Client: The target is a CoA-binding domain-containing protein: MDLAEQALTDAKTIAVVGLSRNPGKASHGVAMQLQKAGFRIIPVNPDADELLGEKVYRSLTDIPEPVDLVDVFRPAEFTPEIARQAVAIGAKTLWLQQDIVSAEAREIAESAGLTYIEDRCTAVVRTLARITKP

The starting nanobody is: QLQLVESGGGLVQPGGSLRLSCEASGFTIESEWMAWYRQAPGKQRELVAFIYGEDLADYADSVKGRFTISRDNAKNTVYLQMNSLRPEDTAIYYCAKIEFGAVLGDYYYWGKGTPVTVSS

In silico complex, binder last:
């Protein structure tokens, strides 16, 4: 089992940073697919109040419950700060979606002991590994 | 009724190109998870590419850089552009719509397939 498959197998609660209300965007389709597979999805978005039937938070640090995996749909330039927040809230994994790579975010996450994954789609890994949550 | 009809397969020499089409009916592809899979004789069906929405495409490692998945929502059609073809790309190529989160896991709606042969 590779690192990405292991991270999704171990996670139950996923914070999705940059979850769009537009169903034509990857962040919406990925979050919905993970939610249907049984993950608890916590949206992080600057504007919306509710997405996918869940309360939306303005930042990771506003989330009042444990987060296992931080799934990031933001341009690479924003990812170092997101990595710092993921460390601060005690997440176990920082995952940057496809086409998002950041040497700085990697250094921040790995130095704090987080599992770090970049340039991969959580929904694709879940689908191919057939991961579901009860 | 939901249907997926693939076309564009055929015989091509190594290094050649083909473009596969998958025309969908009974649903709109715009916000659906669509994929290409392939199956060589005696092997299991394997992922080639996924596409979702405006901005997600992903590929099996064996085809990255050579294949491009795309779509045309107006034609309700998904495409697979296959460049730099190799003999190991020989397979029946299947279009799929993937429905996630069912009680029994994910469910796949498959097309009939279109054969691709890469040979001298």
């Amino acid at each position: 089992m590779d690192l990405a498959e292991q991270a999704l197998t171990d996670a139950k609660t996923i914070a999705v940073v940059g979850l769009s209300r537009n169903p034509g965007k990857a962040s919406h389709g990925v979050a919905m697919q993970l939610q249907k597979a049984g993950f608890r999805i916590i949206p992080v978005n600057p504007d919306a109040d509710e997405l996918l039937g869940e309360k939306v938070y303005r930042s990771l640090t506003d989330i009042p419950e444990p987060v296992d995996l931080v799934d990031v749909f933001r341009p690479a330039e924003f990812t170092p700060e997101i990595a710092r927040q993921a460390v601060a809230i005690g997440a176990k994994t920082l995952w940057l979606q496809q086409d998002i790579v950041s040497a700085e975010a990697r250094e921040i996450a790995e130095s704090a002991g987080l599992t770090y994954i970049e340039d991969r789609c959580t929904a694709v890994v879940r689908t191919l590994a057939r991961i579901t949550k009860p | 009724q939901l249907q997926l009809v693939e076309s564009g397969g055929g015989l091509v020499q190594p290094g050649g190109s083909l473009r596969l089409s998958c025309e969908a009916s009974g649903f709109t592809i715009e916000s659906e998870w669509m994929a290409w899979y392939r199956q060589a004789p005696g092997k299991q069906r394997e992922l080639v590419a996924f596409i979702y929405g405006e901005d997600l495409a992903d590929y099996a490692d064996s085809v990255k850089g050579r294949f491009t998945i795309s779509r045309d929502n107006a034609k309700n059609t998904v495409y697979l552009q296959m460049n730099s073809l190799r003999p190991e790309d020989t397979a029946i190529y299947y279009c799929a719509k993937i429905e996630f989160g069912a009680v029994l896991g994910d469910y796949y709606y498959w097309g009939k397939g279109t054969p691709v042969t890469v040979s001298s």

Consultant: All structures and binding outcomes here are computed, and none is measured.

Client: With each chain numbered sequentially, the first step is A57T in the binder. Would binding suffer?

Consultant: Yes, it is predicted to suffer. This CDR2 position hydrogen-bonds to target Q98 through its backbone with either side chain. With threonine, however, binder Y52 and D55 stop packing against target K25, and D55 also loses its packing on target A26. The branched side chain may shift the loop. The start remains the reference, the best design so far.

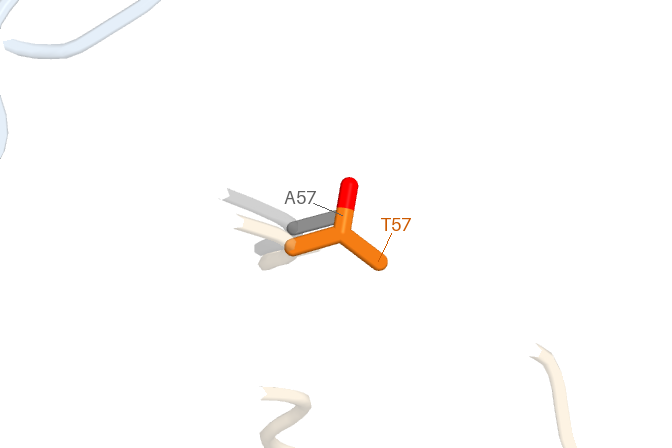
A57T is shown with the old side chain gray and the new one orange; target residues, blue in close-ups, are too distant to appear here. Here and below, any dashes link polar atoms that lie close in one sampled model; some don't hold up in repeat predictions, and the text doesn't count them.

Client: Imagine a version differing only by S31Y. How would its affinity compare?

Consultant: Its predicted affinity is far lower. In CDR1, serine hydrogen-bonds to the backbone of target P23. The tyrosine variant has no reliable modelled placement, so contacts cannot explain the drop.

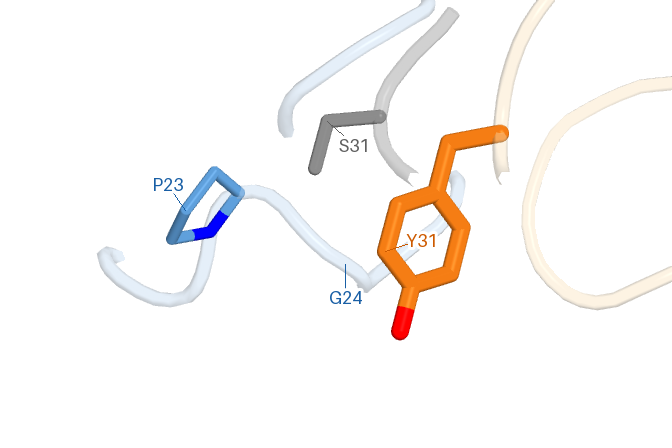
S31Y is shown beside target P23 and G24.

Client: Does D106T enhance binding?

Consultant: No, it sharply reduces predicted binding. D106 in CDR3 forms a salt bridge with target R126, which neutral threonine cannot replace. That is a plausible cause, though the variant's position on the target is uncertain.

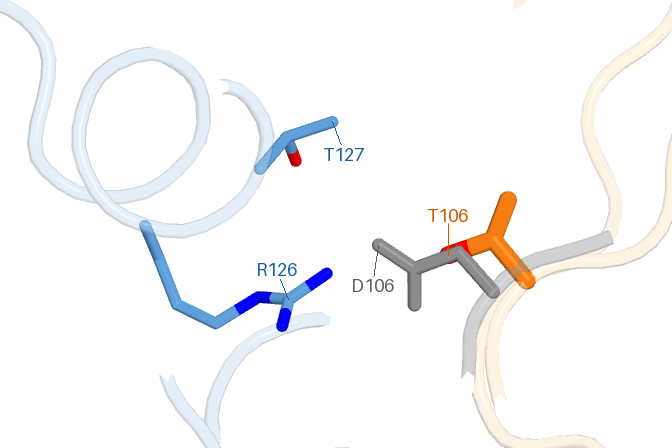
D106T is shown with target R126 and T127.

Client: If D55G+D106S were made, would binding suffer?

Consultant: Yes, a large loss is predicted. Binder D55 lies against target K25 and A26 and hydrogen-bonds to the A26 backbone. Glycine removes that side chain, while serine at 106 removes the charge facing target R126. No dependable complex emerges, and the blame cannot be divided between the substitutions.

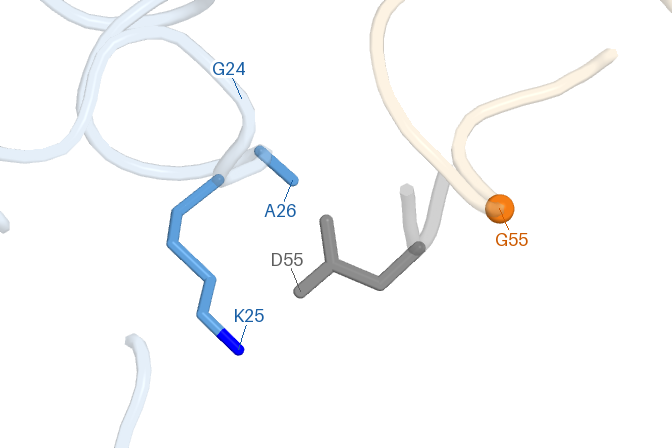
D55G is shown with target G24, K25 and A26.

Client: Suppose the only change is D58L. How does affinity compare?

Consultant: Predicted affinity is higher. The CDR2 aspartate rests against target Q98 and V124. Leucine keeps both and reaches target C121, although binder F100 loses contact with target T127. An uncharged side chain probably suits this partly nonpolar patch better than a carboxylate, which is costly to remove from water. The D58L variant becomes the reference.

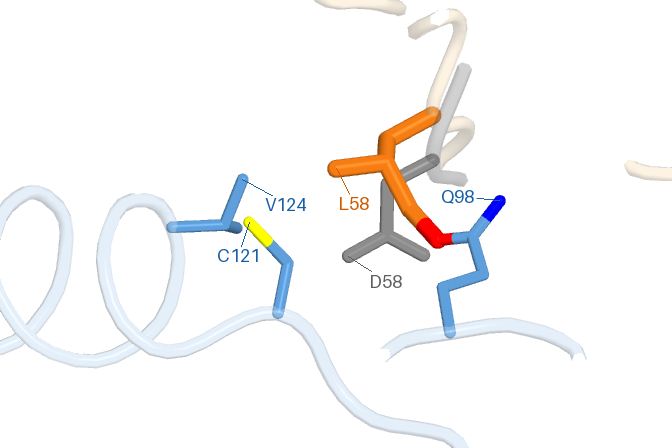
D58L is shown with target Q98, C121 and V124.

Client: Does S31Y enhance binding on this reference?

Consultant: Yes, here it enhances predicted binding and is carried forward. Serine now only grazes target P23, whereas tyrosine packs against target P23 and G24, a plausible resting place for a ring. The same substitution fares far worse without D58L, so its effect depends on the rest of the binder. The contacts do not settle why.

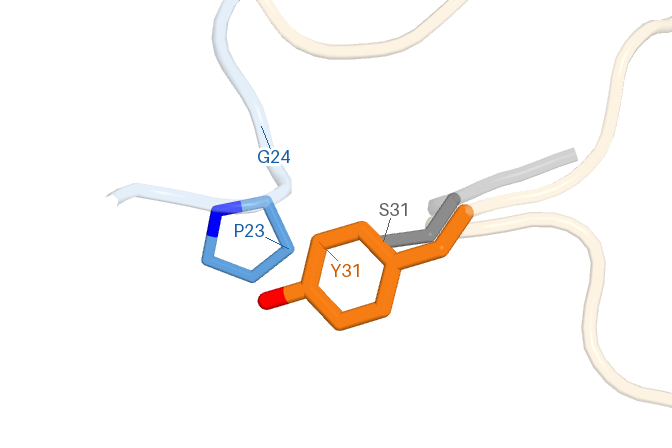
S31Y is shown against target P23 and G24.

Client: Would binding suffer with Y52T?

Consultant: Yes, predicted binding falls steeply. Y52 in CDR2 hydrogen-bonds to the backbone of target P23 and covers target G29. Threonine makes no lasting contact, probably for lack of reach. Binder W33 also loses target G29, and binder F50 loses target L128. Binder E54 gives up its backbone bond to target G24 while gaining packing on target K25 and A26.

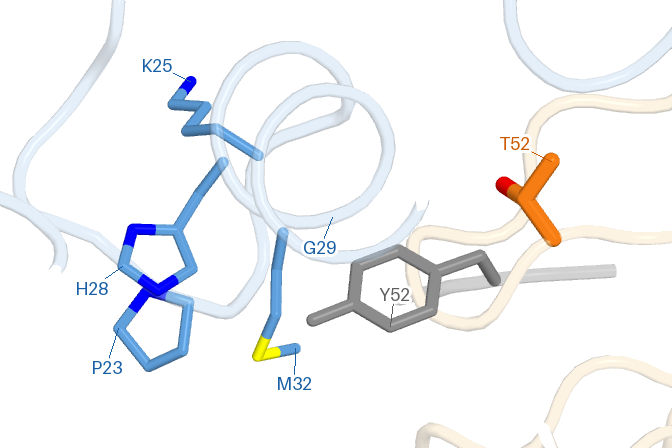
Y52T is shown with target P23, K25, H28, G29 and M32.

Client: Imagine Y52Q instead. How would affinity compare?

Consultant: It is computed to be far below the reference. Glutamine is longer than threonine and can hydrogen-bond, yet it merely brushes target P23, K25 and G29. Binder F50 loses target T127, and binder L56 loses target A26. A flexible polar chain seems a poor substitute for the rigid ring.

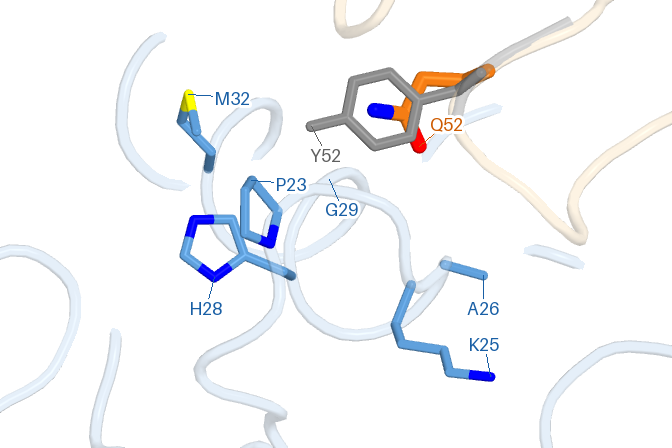
Y52Q is shown with target residues including P23, K25 and G29.

Client: Does F100L enhance binding?

Consultant: No, it reduces predicted binding. F100 in CDR3 leans on target Q33. Leucine keeps that contact and adds target K36, but the backbone of binder A102 loses its hydrogen bond to target T132. The ring may help hold CDR3 in a shape that allows this bond.

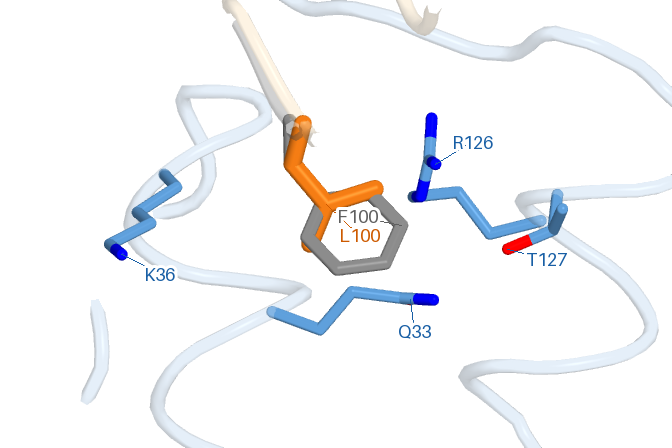
F100L is shown with target Q33, K36, R126 and T127.

Client: If L56E+A102P were made, would binding suffer?

Consultant: Yes, it is predicted to suffer greatly. Binder A102 makes backbone hydrogen bonds with target K36 and T132 and touches target A37. Proline, which lacks a backbone NH and restricts the loop, hardly reaches K36. In CDR2, glutamate at 56 keeps leucine's contact with target A26 and adds target K25.

New contacts elsewhere, including hydrogen bonds to target N22 and Q98, come with lost packing, including binder W33 on target A123 and binder F50 on target L128. Proline is a reasonable suspect, but neither substitution is tested alone.

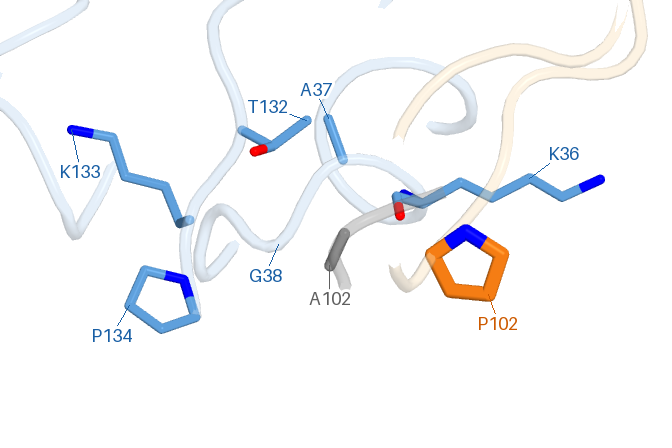
A102P is shown with target residues including K36, A37 and T132.

Client: Picture the reference with only Y52G. Where does its affinity fall?

Consultant: Far lower, according to the prediction. Glycine has neither the ring that covers target G29 nor a side chain to bond with target P23, and it may loosen CDR2. This is inference, since the variant cannot be placed with confidence.

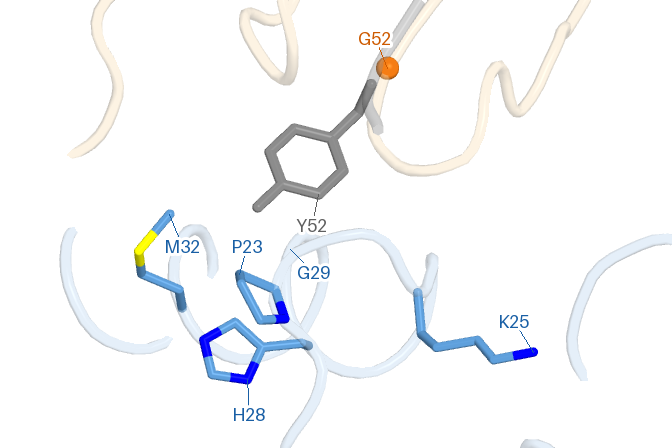
Y52G is shown with target residues including P23, H28 and G29.

Client: Does Y52E enhance binding?

Consultant: No, predicted binding is much weaker, again without a trustworthy bound structure. Charged glutamate cannot donate a hydrogen bond to the backbone of target P23 as tyrosine can, and it offers target G29 no aromatic face.

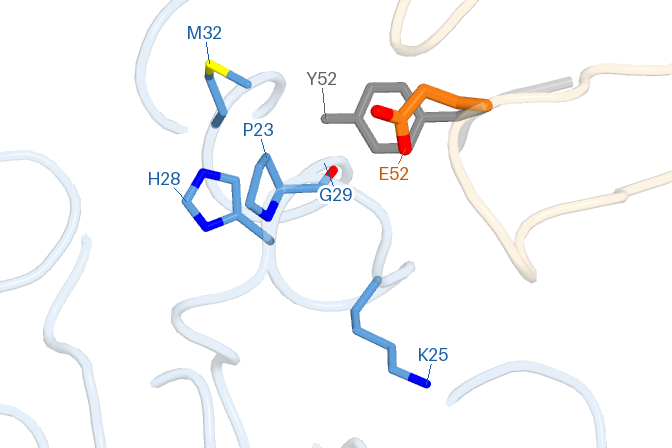
Y52E is shown with target residues including P23, K25 and G29.

Client: Would binding suffer with A57T+L58T?

Consultant: No, predicted binding actually improves, and this variant becomes the reference. Binder A57 has no stable contact in the preceding reference, while T57 makes a backbone hydrogen bond to target Q98. At 58, threonine trades leucine's packing on target Q98 and C121 for a hydrogen bond to Q98, and still touches target V124. Binder D55 loses its packing on target A26.

Threonine's hydroxyl and methyl plausibly suit a site that is part polar and part nonpolar. Still, the credit belongs to the pair: A57T alone is worse on the starting design, and L58T is never isolated.

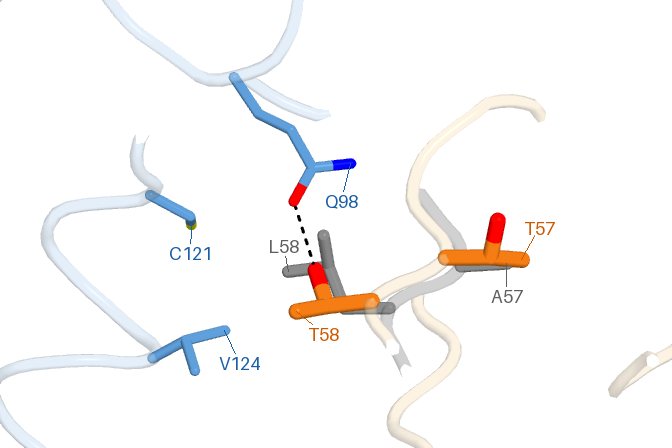
A57T+L58T is shown with target Q98, C121 and V124.

Client: Imagine adding Y52S+F100D. How would affinity compare?

Consultant: Expected affinity is far lower, and no convincing arrangement on the target appears. Serine removes the tyrosine that meets target P23 and G29, and aspartate puts a charge in place of the ring against target Q33. The other results at 52 suggest serine could be enough to cause this, but the effects are not separated.

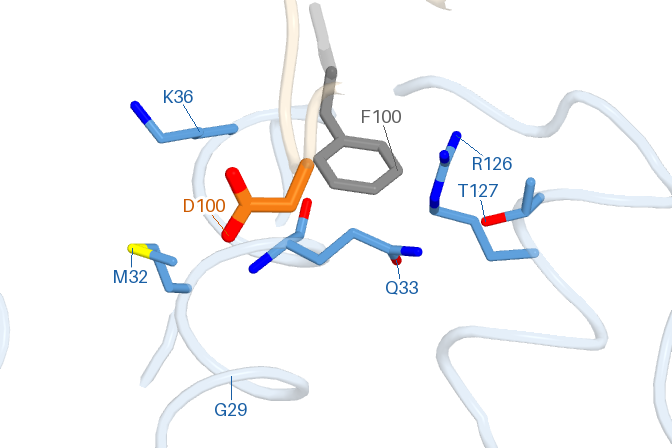
F100D is shown with the variant laid onto the earlier design's pose, near target residues including Q33, K36 and R126.

Client: Does L56F enhance binding?

Consultant: No, predicted binding is about unchanged, so the reference stays. Leucine touches target A26, and phenylalanine extends to target Q98, C121 and V124 as well. Binder D55 gains a salt bridge with target K25, while binder W33 loses target Q33. The gains and losses may cancel.

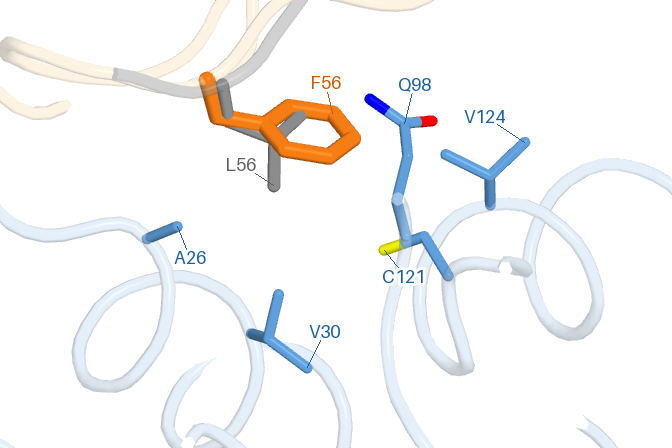
L56F is shown with target A26, V30, Q98, C121 and V124.

Client: Which design is best overall?

Consultant: The one carrying S31Y+A57T+D58T relative to the start, which it far surpasses in predicted binding. Its interface is modelled with confidence, and its sequence is: QLQLVESGGGLVQPGGSLRLSCEASGFTIEYEWMAWYRQAPGKQRELVAFIYGEDLTTYADSVKGRFTISRDNAKNTVYLQMNSLRPEDTAIYYCAKIEFGAVLGDYYYWGKGTPVTVSS

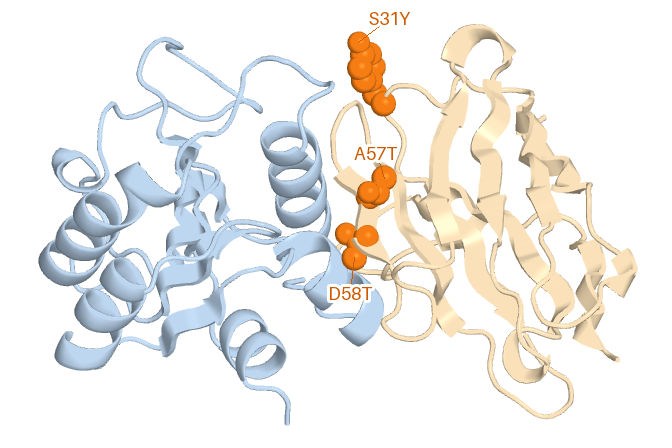
The final complex is shown with the target pale blue, the binder pale orange and the side chains that differ from the start as orange spheres.

Client: What does this target want from a binder?

Consultant: The predictions favor tyrosine at binder position 52, bonding to the backbone of target P23 and covering target G29. Every replacement tried, whether small, polar or acidic, is far worse. They also favor aspartate at 106 opposite target R126, and phenylalanine over leucine at 100 against target Q33.

Near target Q98 and V124, leucine at binder 58 does better than aspartate, and threonines at both 57 and 58 do better still. Tyrosine at 31 suits target P23 and G24, but helps only once binder D58 is replaced. Position 56 accepts leucine or phenylalanine, with no clear reward for the extra bulk.

Binder W33, L47 and F50 supply nonpolar packing across target V30, A123, V124 and L128, and binder E54 pairs with target K25, though none of these is varied. The predictions argue against losing the ring at 52 or the charge at 106. More tentatively, since the evidence comes from paired substitutions, they disfavor glycine at 55, acids at 56 or 100, and proline at 102, where the backbone itself bonds to the target.